# Designing a nanobody against GldH

The target was the gliding motility lipoprotein GldH, from Bacteroidota.

Target sequence: MAFILTSCDRNRVFDENKEIQNTVWNRHNIISFKVPVTDTLSINKIFVNIRHGGQYEKSNIYIFINIIDPSGNKLRDTVNCILADDKGKWYGSGLGDIFSCQILYKNNISFPHSGNYTFELEQAMRIDNLKNVEDVGIRVEKIK

Starting nanobody, numbered sequentially along the chain: EVQLVESGGGLVQAGGSLRLSCVASGIDVRTYTLAWYRQPPGNERDWVATINEESIKYADSVKGRFTVSRDNAKNTLYLQMNSLEPEDTATYYCWDMKDFIWGQGTLVTVSS

Predicted complex (target, then binder):
């Protein structure tokens, strides 16, 4: 079992998703990911993962990303995750009425030192209860 | 395009002083979270100091000896290093936390 789990994604540094309870993302619900970094030489991409239902009401989702580095330094950033084209067609892929997106957040970066980097995600849509969000996540991958 | 260019490194005797510069383009040093890191020969990078709009923080090993400052007109971050010790020998980098970008570094060698 363990061997199968480790064999298929050679460039993955981290890829985790967390379920949004009842598919309603409250504006005060902070979703946190602790990314352990040991390789400071590789060049990476960082993605925001979003799974949403087909009844999601907007074409985008603004997300606040709070980053806390291993030294305790903090940064707050905002990312605009575009989920649909001009005609309202979802970019995401998947089965049924669920659409999975990976939104590029950072490209061609390396981490300055090893340790745990914490990424905290908050929805920033100015809506107390954002409906039809299934999961949110963070992916870090090495560039081939 | 964000670019950071470090300069001001060189050879200095123990007890001496040196000022490093980091010239930034594509960002505003007044408002960005910027840091100094150093990489001693054969070792990983170590955090030295971080500056943002509100505060400046220093690693314990450099407190009282190193000072970070900015020149907003020149869009430049400085690291003033006083009372230098051989253990301060390293390549020094400035780093932009938001964009995950640093420059090529500037070498500081402290001789005994």
């Amino acid at each position: 079992m363990a061997f199968i789990l480790t064999s298929c994604d050679r460039n993955r540094v981290f890829d985790e998703n967390k379920e949004i309870q009842n598919t309603v993302w409250n504006r005060h619900n902070i979703i946190s990911f602790k990314v352990p970094v040991t390789d400071t030489l590789s060049i990476n991409k960082i993605f925001v993962n979003i799974r949403h239902g087909g009844q999601y009401e907007k074409s985008n989702i603004y997300i606040f990303i709070n980053i806390i580095d291993p030294s305790g330094n903090k940064l707050r950033d905002t990312v605009n995750c575009i989920l649909a084209d001009d005609k309202g067609k979802w970019y995401g892929s998947g089965l049924g009425d669920i659409f999975s997106c990976q939104i590029l957040y950072k490209n061609n970066i390396s981490f300055p030192h090893s340790g745990n980097y914490t990424f905290e995600l908050e929805q920033a849509m100015r809506i107390d209860n954002l409906k039809n969000v299934e999961d949110v996540g963070i992916r870090v991958e090495k560039i081939k | 395009e964000v670019q950071l260019v470090e300069s001001g490194g060189g050879l200095v005797q123990a007890g001496g002083s040196l000022r490093l510069s980091c010239v930034a383009s594509g960002i505003d040093v007044r408002t960005y979270t910027l840091a100094w890191y150093r990489q001693p020969p054969g070792n990983e990078r170590d955090w030295v100091a971080t500056i943002n709009e509100e505060s400046i923080k220093y690693a314990d090993s450099v407190k009282g000896r190193f000072t970070v400052s900015r020149d907003n007109a020149k869009n430049t971050l400085y690291l003033q290093m006083n009372s230098l010790e051989p253990e301060d020998t390293a390549t020094y980098y400035c780093w932009d936390m938001k964009d995950f970008i640093w420059g090529q570094g500037t070498l500081v060698t402290v001789s005994s």

All the structures and binding effects that follow were computed, and none was measured.

## CDR2 and the contacts around it

We begin with T50E. In the starting nanobody, T50 of CDR2 lay against the target's strand residue N73 and made a hydrogen bond to it. The design was predicted to bind far more weakly, and the change was dropped. No reliable complex emerged, so we can only infer that glutamate was too long, or its charge too costly to bury, where a small neutral residue had fitted.

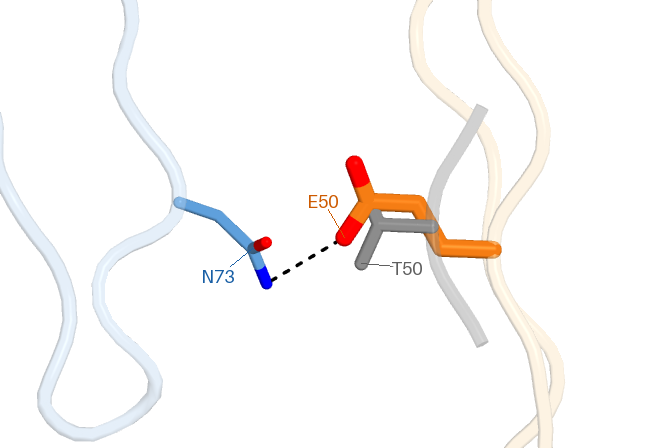
The T50E change beside target N73, with the old side chain in gray, the new one in orange and the target in blue. Dashes in these pictures mark polar contacts in a single prediction; the text counts only contacts that most of the models share.

The second design combined T33M in CDR1, K57V in CDR2 and F100Y in CDR3. T33 had grazed the target's K74 and L75, K57 had brushed its S71, G72 and N73, and F100 had rested on its I67, K106, I109 and F111. The trio underperformed badly in silico and was set aside. With no dependable binding geometry to inspect, the loss could not be assigned to any one change.

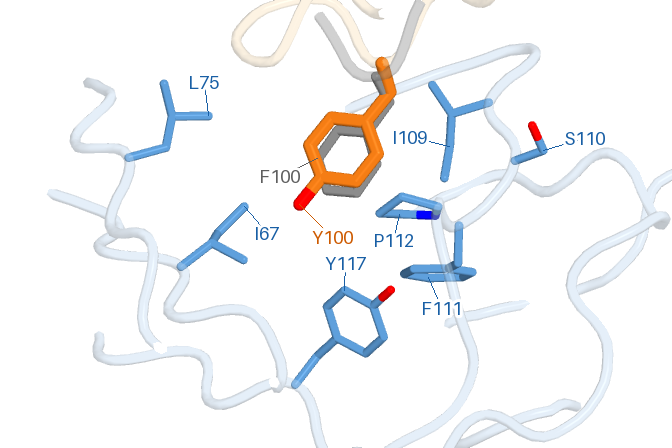
F100Y among target residues including I67, I109, F111 and P112.

Next came W95S, M97S and D99N, all in CDR3. W95 had covered the target's P112, M97 had stretched across its I67, D69, N73, K74 and L75, and D99 had only skimmed its K106 and I109. Together they were predicted to weaken binding greatly, and the starting sequence remained the working design. The complex could not be modelled with confidence. Replacing two large hydrophobic side chains with serine probably removed much of the buried surface, though their effects were not separated from that of D99N.

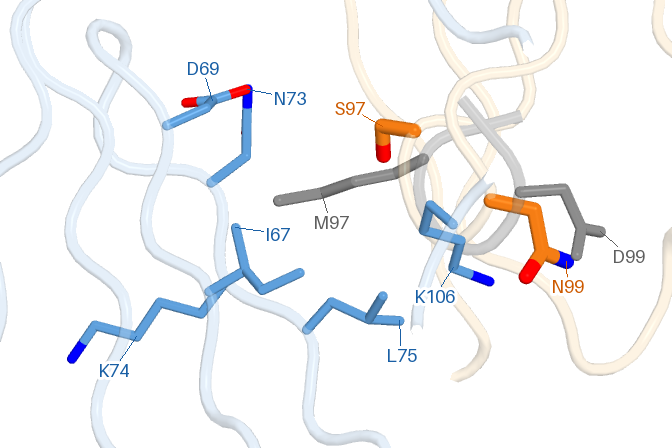
M97S and D99N laid onto the earlier design's pose, near target I67, N73, L75 and K106.

Another design brought together T50A, K57R and F100Y. Beforehand, T50 had hydrogen-bonded to the target's N73, K57 had lightly touched its S71 to N73 stretch, and F100 had leaned on its I67, K106, I109 and F111. This one was predicted to bind more tightly, and it became the working design with all three changes.

R57 now lay against the target's G72 and made hydrogen bonds to N73 and the backbone of S71. A50 still touched N73, without a hydrogen bond, and Y100 rested on the target's K106 and I109. The binder's T33 also gained a hydrogen bond to the backbone of target K74. Arginine's broad, donor-rich tip offered a plausible explanation, but this comparison could not divide the credit.

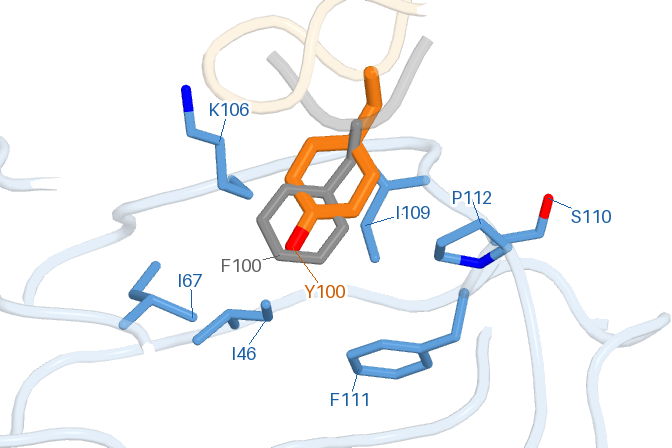
F100Y with target residues including I67, K106, I109 and F111.

## CDR3 against the strands and the P112 loop

From there we turn to W95F, D99S and Y100S. W95 had sat on the target's P112, D99 had just reached its K106, and Y100 had pressed against its K106 and I109. Binding was predicted to be much weaker, so none was kept. There was no trustworthy model of the complex. Shrinking one aromatic side chain and removing another may have cost too much packing, although any of the three changes could have contributed.

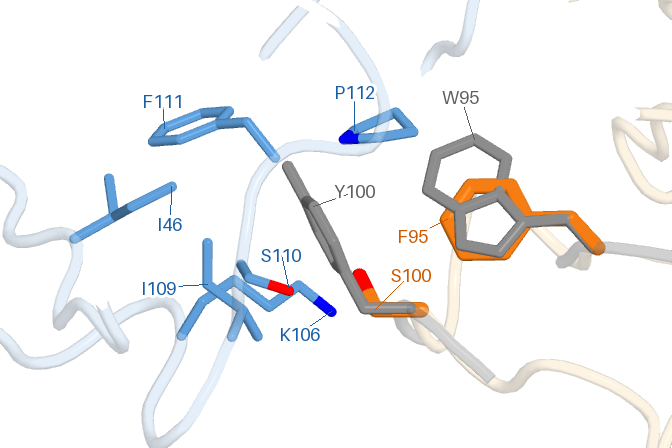
Y100S and W95F superimposed on the earlier design's pose, near target K106, I109, F111 and P112.

Y100K changed only the tyrosine that lay on the target's K106 and I109. It underperformed by a wide margin in silico, and tyrosine stayed. The variant found no convincing placement on the target. Lysine would have replaced a flat ring with a flexible chain and put a positive charge near the target's own lysine, and both seem poorly suited to this patch.

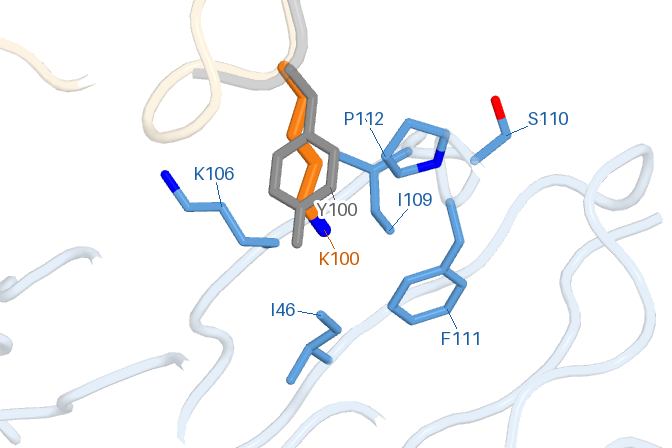
Y100K laid onto the earlier design's pose, with target K106, I109 and F111 nearby.

Now consider K98D. In CDR3, K98 had packed against the target's L75 and D77, formed a salt bridge with D77, and made a backbone hydrogen bond to the target's K106. The change was predicted to weaken binding sharply and was discarded. No reliable structure resulted, but the chemistry suggested a reason: aspartate would face a like charge at D77, and its short side chain could hardly cover L75.

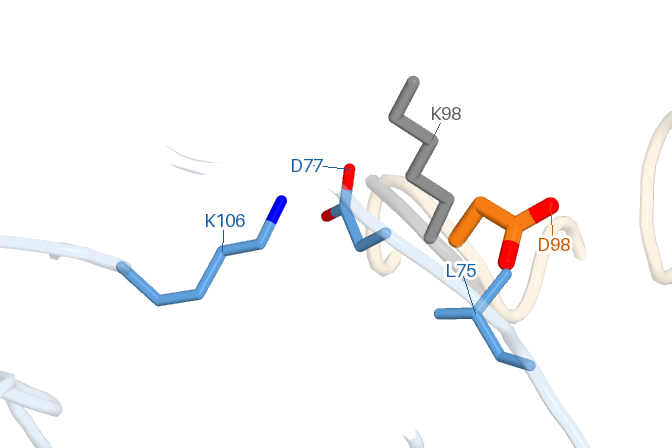
K98D placed on the earlier design's pose, beside target L75, D77 and K106.

K98Q put a neutral amide in place of that same lysine, with its salt bridge to target D77 and its packing on target L75. This design was also predicted to bind far more weakly, and K98 was retained. The binding geometry was again uncertain. Since glutamine brings no charge repulsion, the result suggested that lysine's reach or positive charge was itself useful in this particular working design.

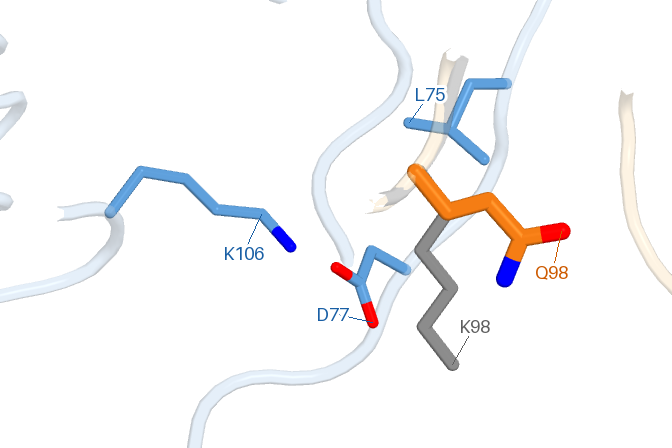
K98Q near target L75, D77 and K106.

## The surface around target N73 and its neighbors

Back in CDR2, A50T restored the original threonine where alanine had simply rested against the target's N73. The design outperformed the working design in silico and took its place, carrying R57 and Y100 forward.

T50 kept the packing and regained the hydrogen bond to N73, which probably explained the gain. Elsewhere, the binder's T33 lost its bond to the backbone of target K74, and its M97 no longer touched target I67, so those contacts appeared dispensable. The earlier three-change design had evidently improved despite its alanine.

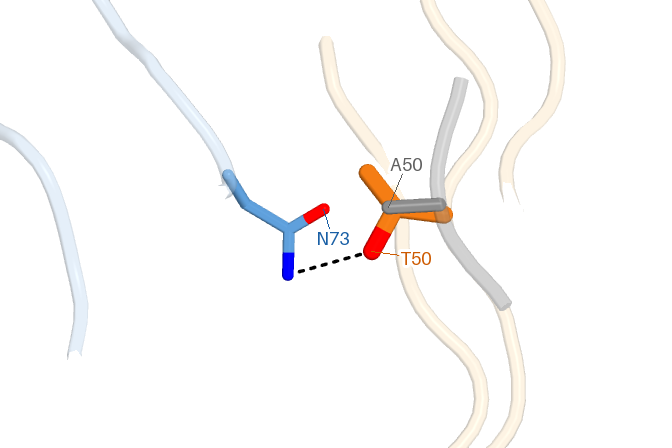
A50T next to target N73.

W95V replaced the CDR3 tryptophan that covered P112, in a loop of the target. Predicted binding was far weaker, and the working design stood. The variant could not be placed reliably. Proline rings pack well against aromatic faces, and valine probably offered too little surface, a reading consistent with the earlier combinations that put serine or phenylalanine here.

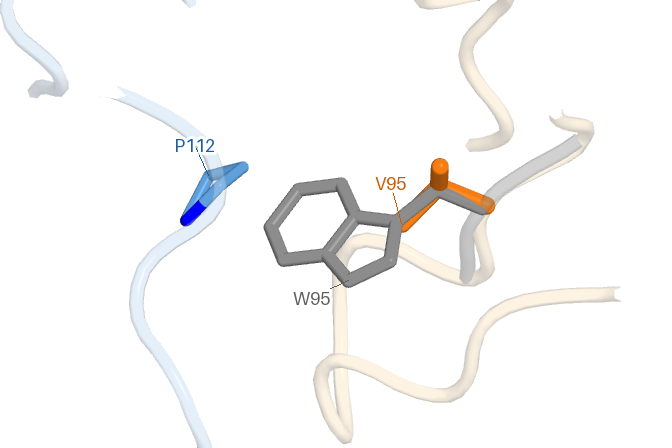
W95V overlaid on the earlier design's pose at target P112.

The following design joined R57Y, K98N and D99M. R57 had engaged the target's S71, G72 and N73, while D99 had grazed its K106 and I109. K98 had packed on target L75 and D77 and held its backbone bond to K106, though the working design's model no longer showed the salt bridge. The combination fell far behind in silico and went no further. No credible complex was obtained. Losing arginine's hydrogen bonds and shortening residue 98 were both plausible causes.

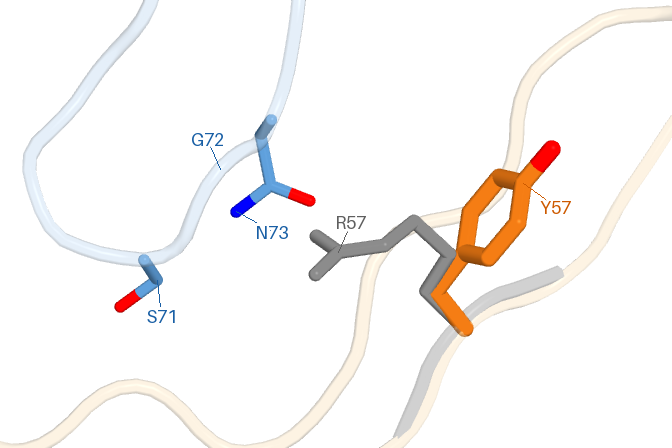
R57Y laid onto the earlier design's pose, facing target S71, G72 and N73.

T33F, T50D and Y100L touched all three CDRs. T33 had made glancing contact with the target's K74 and L75, T50 had hydrogen-bonded to its N73, and Y100 had lain on its K106 and I109. The set was predicted to weaken binding greatly and was rejected. Its placement remained unresolved. An acid at position 50 echoed T50E, but the added bulk at 33 or the missing ring at 100 could also have been responsible.

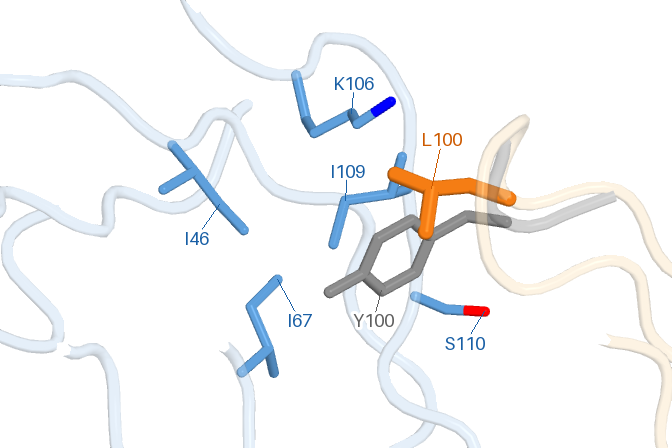
Y100L superimposed on the earlier design's pose, among target residues including I67, K106 and I109.

M97I altered the CDR3 methionine that lay along the target's strand residues N73, K74 and L75. The design was predicted to bind much more weakly, so methionine remained. It gave no dependable model. Isoleucine is hydrophobic too, but it branches right beside the backbone and may have been unable to follow the strand as a slender, flexible methionine could.

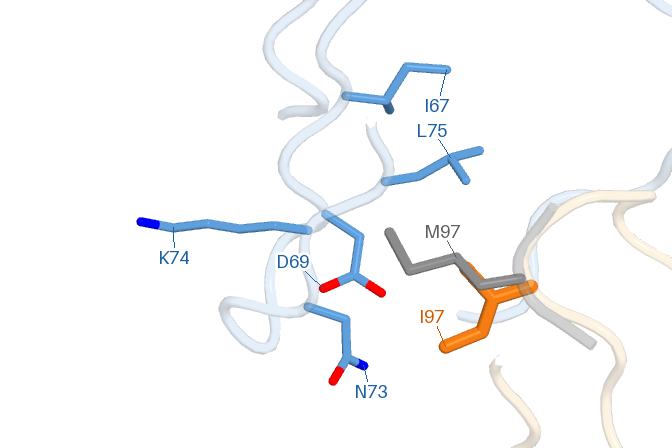
M97I with target I67, D69, N73, K74 and L75.

R57K returned the starting lysine to CDR2, where arginine had packed on the target's G72 and bonded to N73 and the S71 backbone. It underperformed heavily in silico, and arginine was kept. In the model, K57 made a hydrogen bond to the backbone of G72 in place of those interactions, and the binder's framework residue W47 gained contact with target H113. Both side chains are positive, so arginine's advantage probably came from its flat guanidinium group, which can donate hydrogen bonds in several directions.

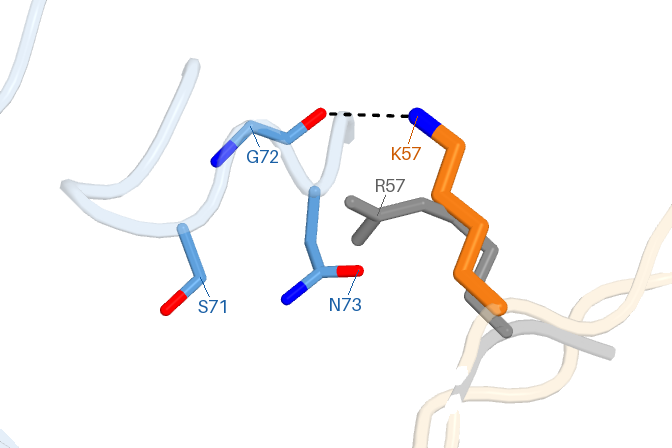
R57K against target S71, G72 and N73.

M97L offered a different substitute for the methionine spanning target N73, K74 and L75. It was predicted to weaken binding substantially and was not adopted. L97 touched only N73, and the binder's R57 lost its packing on target G72. Taken with the isoleucine result, this suggested that the site needed a long, unbranched shape as well as hydrophobicity.

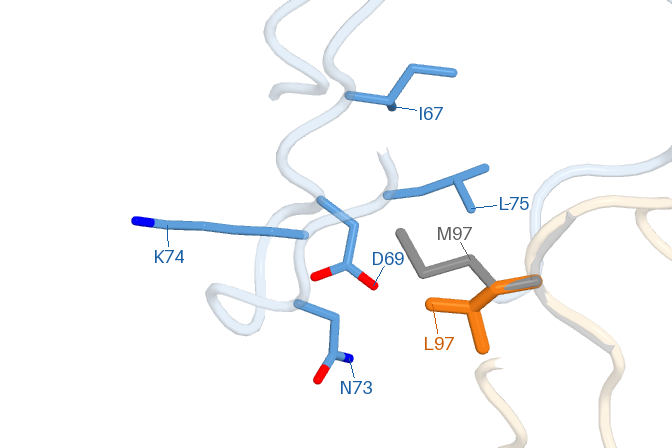
M97L alongside target I67, D69, N73, K74 and L75.

## The patches around target L75 and I109

R57H, K98Y and Y100L were then tried together. R57 had held the target's S71 to N73 stretch, K98 had lain against its L75 and D77 with a backbone bond to K106, and Y100 had covered its K106 and I109. The design was predicted to bind far more weakly and was left behind. Without a reliable complex the causes stayed entangled, although giving up both the arginine and the ring at 100 had precedents in earlier single changes.

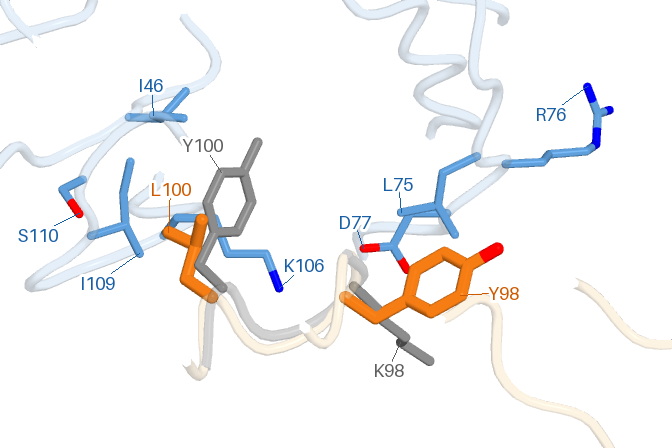
K98Y and Y100L laid onto the earlier design's pose, near target L75, D77, K106 and I109.

K98Q, D99N and Y100W changed adjacent CDR3 positions. K98 had contacted the target's L75, D77 and K106, D99 had brushed its K106 and I109, and Y100 had packed on that same pair. Predicted binding was about the same, and the working design was not replaced.

Q98 kept the L75 packing and the backbone bond to K106 but lost contact with D77, while N99 only skimmed K106. W100 spread over the target's I46, K106, I109, S110, F111 and P112. That broader footprint may have offset the loss of lysine, since K98Q alone had been very costly. However, D99N was also present and position 50 had changed in the meantime, so compensation remained an inference.

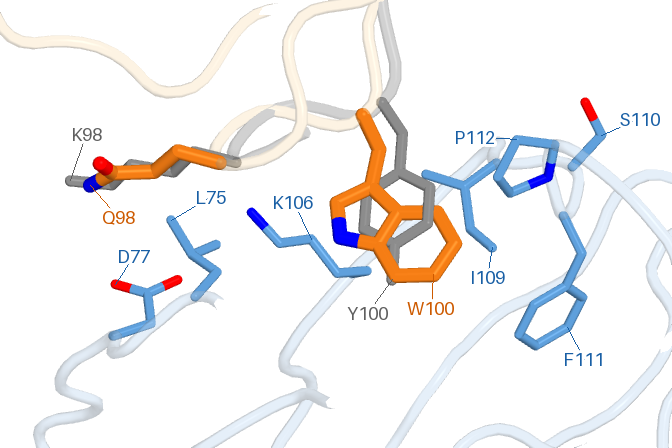
Y100W and K98Q with target residues including L75, D77, K106, I109 and F111.

## The whole interface

The best design overall was the one produced by A50T. It differed from the start only by K57R and F100Y, and it was predicted to bind far more tightly, with a confidently modelled interface.

Its sequence: EVQLVESGGGLVQAGGSLRLSCVASGIDVRTYTLAWYRQPPGNERDWVATINEESIRYADSVKGRFTVSRDNAKNTLYLQMNSLEPEDTATYYCWDMKDYIWGQGTLVTVSS

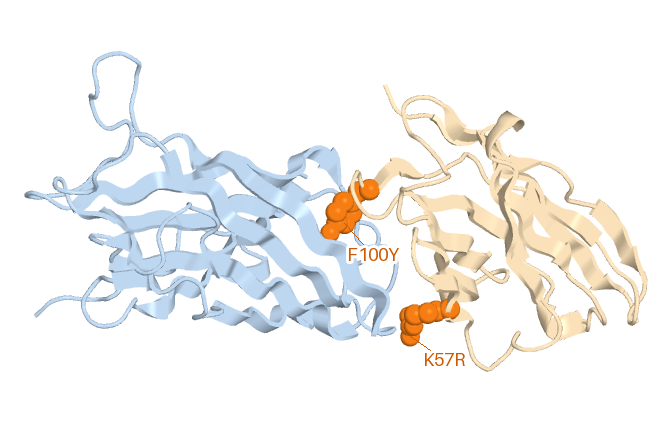
The final complex, with the target in pale blue, the binder in pale orange and the side chains that differ from the start as orange spheres.

So what did this target want? Around its S71, G72 and N73, the predictions favored arginine at binder position 57 and a small, neutral hydrogen-bonding threonine at 50. Along its N73 to L75 strand they favored unbranched methionine at 97, followed by lysine at 98 against L75 and D77. Glutamine at 98 held level only in combination with other changes.

The target's K106 and I109 appeared to suit an aromatic ring at binder position 100. Tyrosine was carried forward, though its advantage over phenylalanine was never isolated, and tryptophan fitted in one combination. On the target's P112, the predictions favored tryptophan at 95, accompanied by the unchanged framework residues Y37 and W102, while framework W47 rested on target S71 and N73. Binder positions 33 and 99 were peripheral and never varied alone.

The predictions argued against acids at binder positions 50 and 98, lysine at 57, branched replacements for M97, a small side chain at 95, and loss of the ring at 100. Even swaps that preserved charge or hydrophobicity were predicted to weaken binding when they gave up the shape that fitted the target.